# Fitting a nanobody to a bacterial DUF4926 protein

A tyrosine stands out on the strands of this bacterial DUF4926 domain-containing protein, its aromatic ring set among charged and small side chains. The candidate binder is a 123-residue nanobody. Every structure and binding outcome here is a computed prediction, with no affinity measurement behind it.

Target sequence: MIREHDRVVLVIDASSEGLVAGDVGTVVHIYRDGEAYEVEFTTLEGKTAAVITVEAAQVRPVGRREITHAGELASR

Starting nanobody: QLQLQESGPGLVKPSETLSLTCTVSGGSISNSGAAWSWIRQPPGKGLEWIGHIDYSGSTNYNPSLENRVTISVDTSKNQFSLKLSSVTAADTAVYYCARGFLGNPDPDDFAYRGQGTLVTVSS

Modelled complex:
């Protein structure tokens, strides 16, 4: 079960925000007991890059053995 | 940090149009999935959902208000707006702009909400 402050992984692209599947964010709000989330995506230096509203099917929990890769935000 | 701020006249005469603007900062109004929403709270009453607009310009309105409500978006200014026509004293309320989820008209379930602005309908 995904909870507030959990890390989640995009399973779809969010091109309007320059994000792609595989990008990792943090849940900052849960709608209707998990139907949708607000997810904050932060650059590795610590700045908020985007906060997006996603349906539950558009994210998954991070895996126990997953580590970060440096990805660059797409230009708009 | 994503922030929303309401602006507009605090006093509107009966039969005229209430017009408010929400300025969005710290994020793009073009976020897919987001419902850019207006809600209000009459004095001493609960919150009432007015309606919302999505990134594509598609609107959904509270059926009890839909014949008087227009919500629109100005992407060049990162703003969205409310027009409520033919106002009466019953439309006196604190008006909030908010960001929520498109499938959810619950006025109590918004991740981001402005501080609110009181609009009084009075002669």
């Amino acid at each position: 079960m995904i909870r507030e402050h959990d890390r989640v992984v995009l399973v779809i692209d969010a091109s309007s925000e320059g994000l792609v599947a595989g990008d990792v964010g943090t849940v900052v709000h849960i709608y209707r007991d998990g139907e949708a989330y607000e997810v904050e995506f932060t650059t590795l230096e610590g700045k908020t890059a985007a906060v997006i509203t996603v349906e539950a099917a558009q994210v998954r929990p991070v895996g126990r053995r997953e580590i970060t890769h440096a990805g660059e935000l797409a230009s708009r | 940090q994503l922030q929303l701020q309401e602006s507009g006249p605090g006093l509107v005469k009966p039969s005229e149009t209430l017009s408010l603007t929400c300025t969005v900062s710290g994020g793009s109004i073009s976020n897919s999935g987001a419902a850019w929403s207006w809600i209000r709270q009459p004095p001493g009453k609960g919150l009432e959902w007015i309606g919302h607009i999505d990134y594509s310009g598609s609107t959904n309105y509270n059926p009890s208000l839909e014949n008087r409500v227009t919500i629109s978006v100005d992407t060049s200014k990162n703003q969205f707006s409310l027009k409520l026509s033919s106002v009466t004293a019953a439309d006196t309320a604190v008006y909030y702009c908010a960001r929520g989820f498109l499938g959810n008209p619950d006025p109590d379930d918004f991740a981001y909400r402005g501080q609110g602005t009181l609009v009084t309908v009075s002669s």

Numbering is sequential along each chain, with no antibody scheme applied. Each trial modifies the incumbent, the best design so far. The first incumbent is the starting nanobody, which has no reliable placement on the target.

## The binder's CDR1 and CDR3 loops

Trial 1. Does p.Asn31Arg, in CDR1, strengthen the binder's predicted hold on the target?

Result: No, predicted binding gets weaker, and the substitution is dropped. A compact amide becomes a long, positive side chain, but neither design is placed reliably enough for contacts to explain the loss.

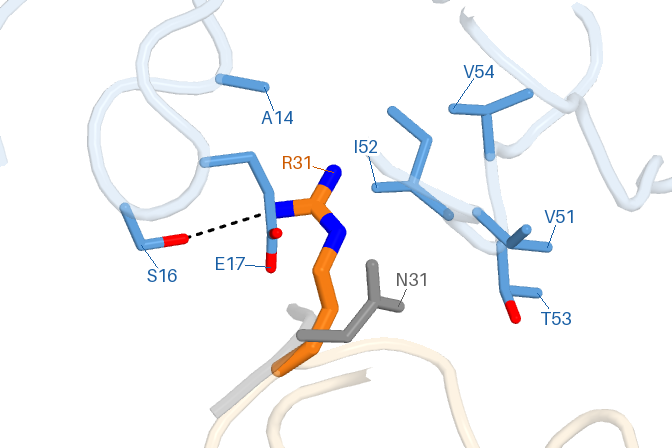
The p.Asn31Arg site, with the old side chain gray, the new one orange, and target residues including Glu17, Ile52 and Thr53 blue. Each close-up shows one of several predicted models, with close polar atoms joined by dashes; the text counts only contacts that most of the models share.

Trial 2. Is p.Ser32Gly, in CDR1, something I'd regret ordering, going by predicted binding?

Result: Not really; predicted binding is about the same. Removing the hydroxyl-bearing side chain leaves the pose unresolved, and the incumbent keeps its serine.

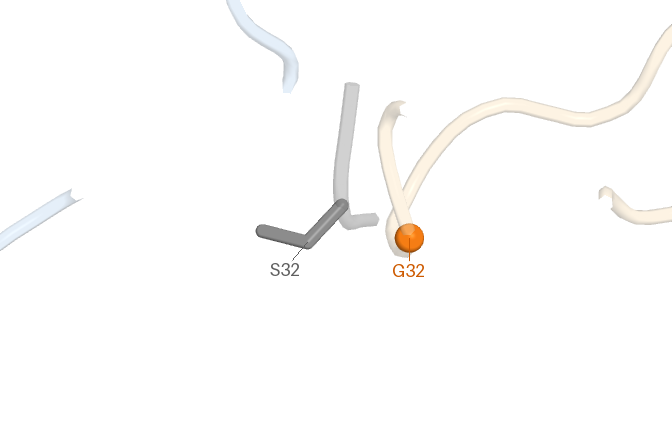
The p.Ser32Gly site, with no target residue near enough to draw.

Trial 3. Determine whether predicted binding rises after p.Arg99Gly, in CDR3.

Result: No, it falls, so binder Arg99 stays. Glycine removes a positive charge and loosens the backbone, though with both poses uncertain neither change can be blamed.

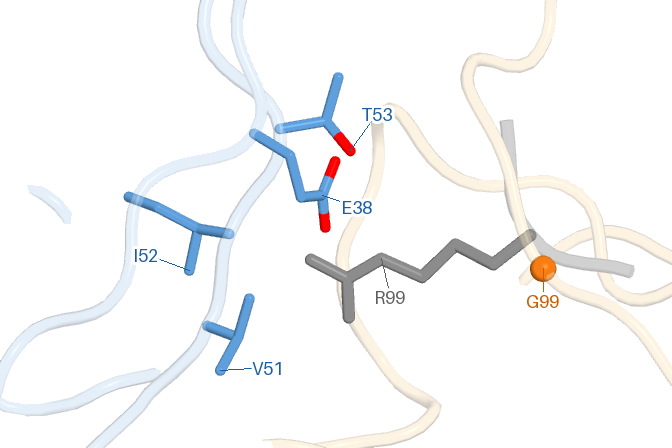
The p.Arg99Gly site with target Glu38, Val51, Ile52 and Thr53.

Trial 4. Does p.Asp109Val, in CDR3, tighten the modelled grip?

Result: No, modelled binding weakens, and valine is set aside. A branched hydrocarbon replaces a carboxylate, with no trustworthy contacts before or after.

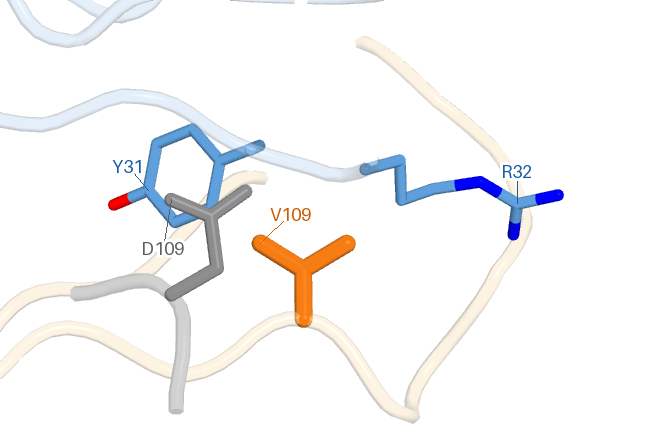
The p.Asp109Val site with target Tyr31 and Arg32, the old binder laid onto the new pose.

Trial 5. Would the predictions make me regret ordering p.Asp109Tyr?

Result: Probably; computed binding gets worse, and the pose remains unsettled. Binder Asp109 stays, having outperformed both an aliphatic and an aromatic replacement, which suggests that its charge or compact polar shape matters.

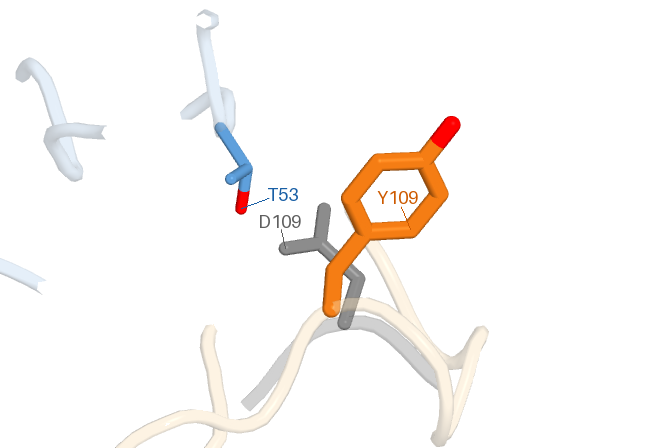
The p.Asp109Tyr site with target Thr53, the old binder laid onto the new pose.

Trial 6. Determine whether computed binding rises after p.Asn31His, in CDR1.

Result: No, it stays roughly flat, and binder Asn31 remains. Histidine may be tolerated better than arginine because it is shorter and mostly neutral, but there is no dependable pose to check this against.

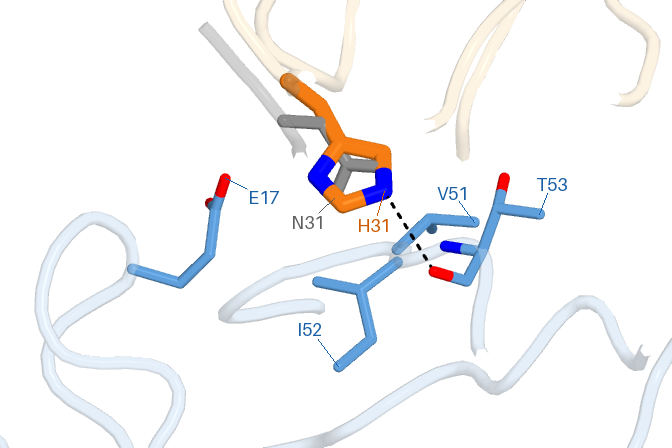
The p.Asn31His site with target Glu17, Val51, Ile52 and Thr53.

## CDR3 and the surface around target Tyr31

Trial 7. Does p.Gly100Phe strengthen predicted binding?

Result: No, it gets weaker, so binder Gly100 stays. A bulky ring could crowd the loop or restrict its backbone, although neither design docks convincingly enough to tell.

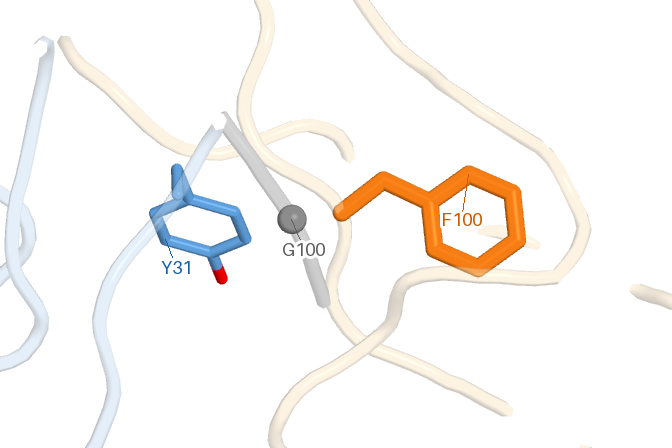
The p.Gly100Phe site with target Tyr31.

Trial 8. Is p.Phe101Tyr an order I'd regret, judging by modelled binding?

Result: No, it improves modelled binding and gives a new incumbent. The binder now takes a credible pose, with its Tyr101 resting against target Tyr31, Ala36 and Thr53. The only addition is a hydroxyl, so a ring with a polar tip plausibly suits this partly polar patch better than a purely hydrocarbon one.

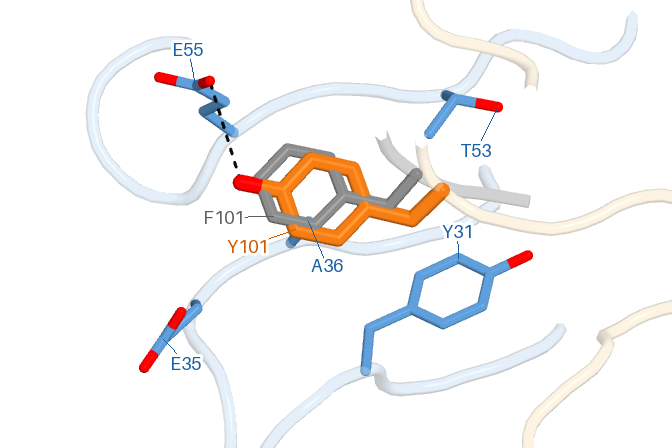
The p.Phe101Tyr site with target Tyr31, Glu35, Ala36, Thr53 and Glu55.

Trial 9. Determine whether expected binding rises after p.Tyr101Asn.

Result: No, it falls, and binder Tyr101 is retained. The pose that set the ring against target Tyr31, Ala36 and Thr53 becomes uncertain. Polarity alone seems insufficient: asparagine can form hydrogen bonds but lacks a broad face for packing.

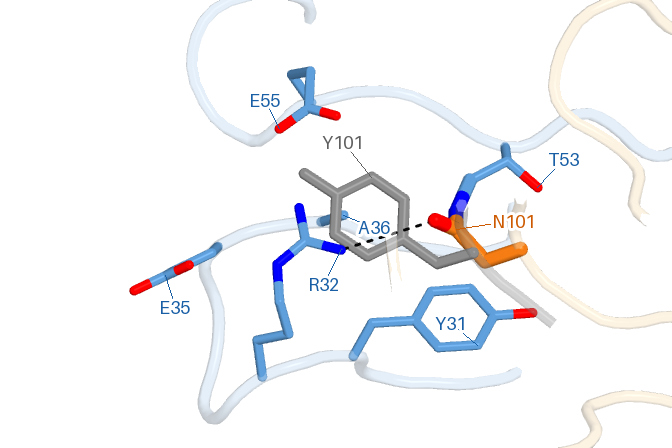
The p.Tyr101Asn site with target residues including Tyr31, Ala36 and Thr53.

Trial 10. With binder Tyr101 in place, would I regret ordering p.Asp109Tyr?

Result: Very probably; predicted binding gets far worse. In the incumbent, binder Asp109 hydrogen-bonds to target His29 and lies against target Tyr31, whereas the variant has no reliable placement. A short carboxylate can accept a hydrogen bond from histidine in a geometry that the much longer tyrosine probably cannot match. Valine could not make that bond at all, which fits its earlier result. Aspartate stays.

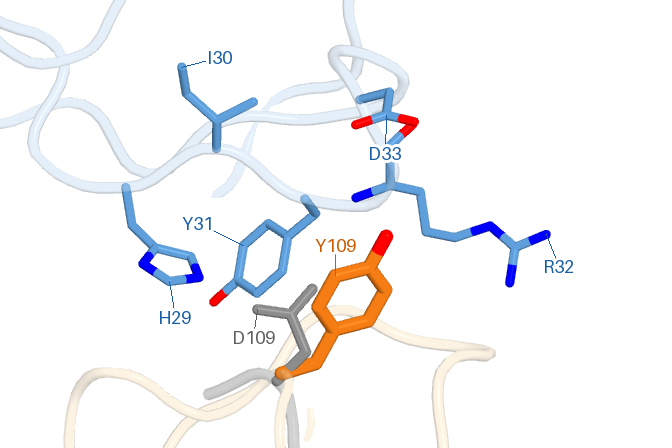
The p.Asp109Tyr variant laid onto the earlier design's pose, with target residues including His29, Tyr31 and Arg32.

## CDR1, binder Arg99 and the target's Thr53 strand

Trial 11. Does p.Gly33Asn, in CDR1, strengthen the computed hold?

Result: Yes, it strengthens computed binding and is carried forward. Binder Gly33 only grazes target Thr53, while Asn33 sits against it, hydrogen-bonds to its backbone and also bonds to target Gln58. An amide can both donate and accept hydrogen bonds, which likely suits a strand with exposed backbone. The gain comes even though binder Asn31 gives up its packing with target Ile52 and its hydrogen bond to Thr53.

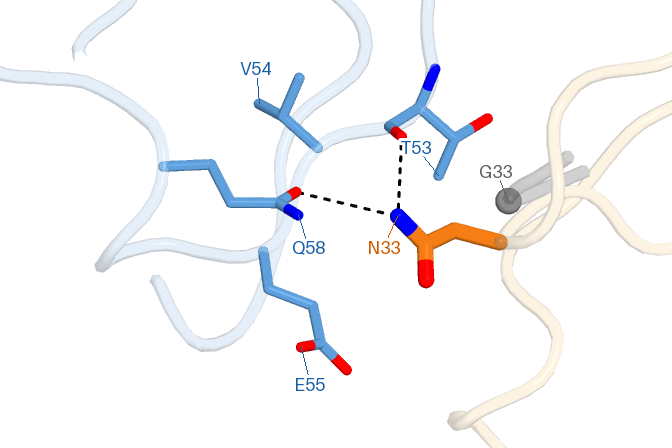
The p.Gly33Asn site with target Thr53, Val54, Glu55 and Gln58.

Trial 12. Determine whether predicted binding rises after p.Asn33Asp + p.Arg99Asn.

Result: No, it falls steeply, and both substitutions are discarded. In the incumbent, binder Arg99 forms a salt bridge with target Glu38, packs against Glu38 and Val51, and hydrogen-bonds to Thr53 and the Val51 backbone. Binder Asn33 bonds to target Gln58 and the Thr53 backbone. The variant can no longer be placed with confidence. Removing a positive charge and adding a negative one probably suits this glutamate-bearing surface poorly, but the damage cannot be assigned to either substitution alone.

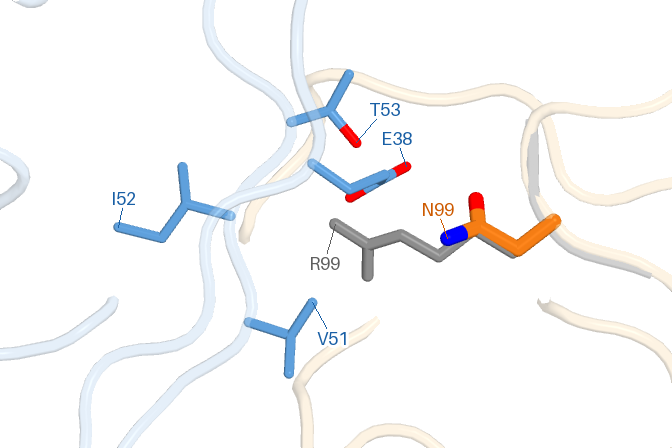
The p.Arg99Asn site with target Glu38, Val51, Ile52 and Thr53, the variant laid onto the earlier design's pose.

Trial 13. Does p.Ile29Phe, in CDR1, strengthen modelled binding?

Result: Yes, it does, and binder Phe29 joins the incumbent. Neither side chain keeps a lasting contact with the target, so contacts do not explain the gain. The larger ring might support the shape of CDR1 from within.

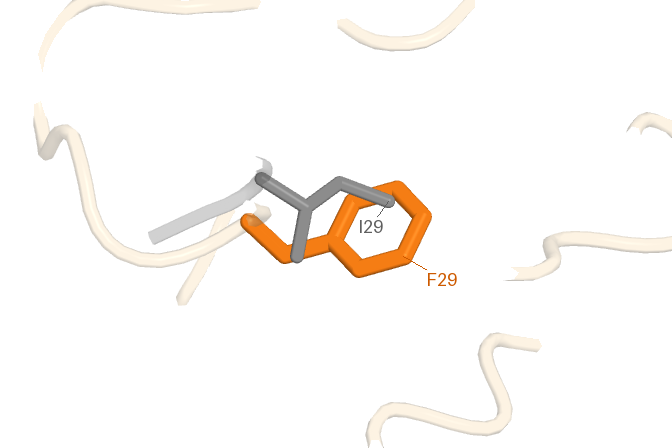
The p.Ile29Phe site, with no target residue within drawing range.

## The surface spanning target Tyr31 and Thr53

Trial 14. Is p.Gly100Thr, in CDR3, something I'd regret ordering?

Result: Probably; expected binding gets worse, so glycine stays. Binder Gly100 brushes target Tyr31 and Thr53, while threonine brushes only Tyr31. Binder Pro105 also loses its packing against target Arg32, although binder Asp109 gains a hydrogen bond to that residue's backbone. Since phenylalanine also fares worse here, the loop may depend on glycine's small size or backbone freedom.

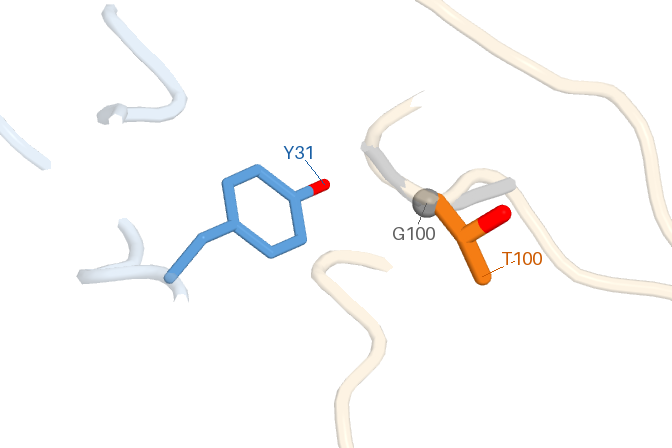
The p.Gly100Thr site with target Tyr31.

Trial 15. Determine whether computed binding rises after p.Ala34Gly, in CDR1.

Result: No, it falls, and the incumbent stands. Alanine and glycine both make only glancing contact with target Thr53, and the differences lie in CDR3. Binder Arg99 loses its hydrogen bond to the target Val51 backbone and binder Pro105 leaves target Arg32, while binder Asp109 gains a bond to the Arg32 backbone. A side chain at position 34 may therefore help steady the neighbouring loop.

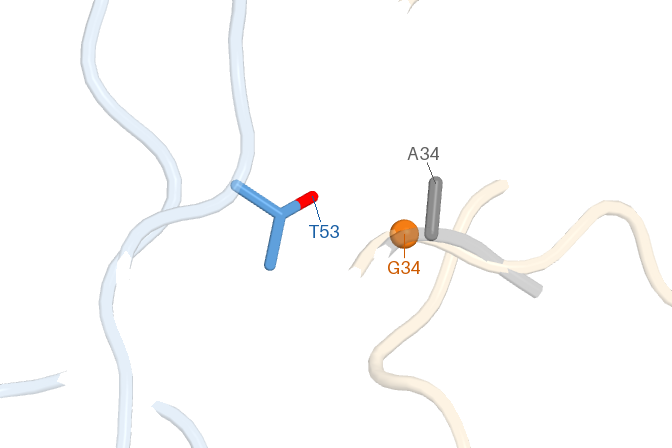
The p.Ala34Gly site with target Thr53.

Trial 16. Does p.Ala34Thr + p.Tyr101Trp strengthen the predicted hold?

Result: Yes, the pair strengthens predicted binding, and both are kept. Binder Thr34 hydrogen-bonds to target Thr53, which alanine only skims. Binder Tyr101 lies against target Tyr31, Ala36, Thr53 and Glu55 and hydrogen-bonds to Glu55; Trp101 gives up that bond but keeps the packing and extends it to target Arg32 and Glu35. Elsewhere, binder Arg99 gains packing with target Val51, and binder Tyr112 loses it with target Glu38. The new hydroxyl, the wider ring or both could be responsible, as neither is tested alone.

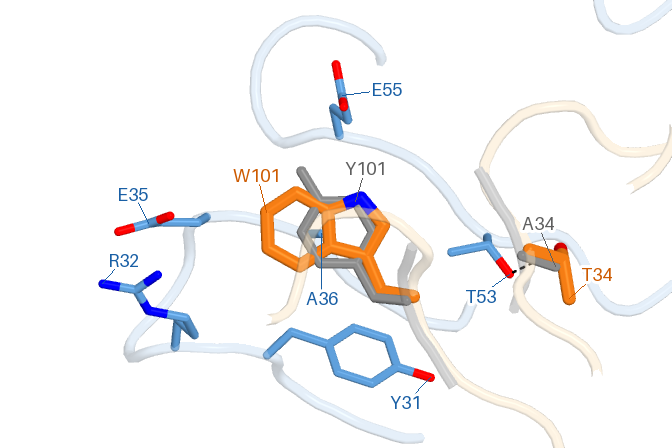
The p.Ala34Thr + p.Tyr101Trp sites with target Tyr31, Arg32, Glu35, Ala36, Thr53 and Glu55.

## The whole interface

The best design overall carries p.Ile29Phe + p.Gly33Asn + p.Ala34Thr + p.Phe101Trp relative to the start. Its predicted binding is far better than the starting nanobody's, and its interface is modelled with moderate confidence.

Final nanobody: QLQLQESGPGLVKPSETLSLTCTVSGGSFSNSNTAWSWIRQPPGKGLEWIGHIDYSGSTNYNPSLENRVTISVDTSKNQFSLKLSSVTAADTAVYYCARGWLGNPDPDDFAYRGQGTLVTVSS

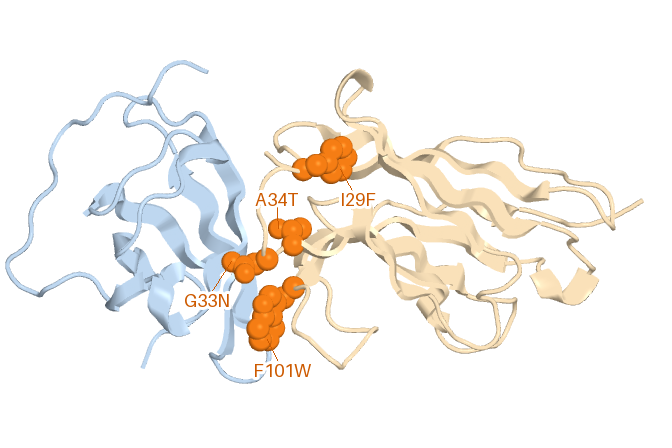
The whole final complex, with the target pale blue, the binder pale orange and the side chains that differ from the start as orange spheres.

Around target Tyr31, the predictions favor a large aromatic with a polar group at binder position 101, and aspartate at 109 to hydrogen-bond with target His29. Binder Asn104 and Pro105 add packing against target Arg32, binder Ala111 against His29 and Glu38, and binder Tyr112 against Val51, though no trial varies them.

Along the target's Thr53 strand, they favor arginine at binder position 99 to pair with target Glu38, and compact, neutral hydrogen-bonding side chains in CDR1: asparagine at 31 and 33, and threonine at 34, the last supported only alongside Trp101. Phenylalanine at 29 appears to help indirectly.

The predictions argue against arginine at 31, glycine at 34 or 99, added bulk at 100, loss of the ring at 101, valine or tyrosine at 109, and an acid at 33 combined with loss of the positive charge at 99.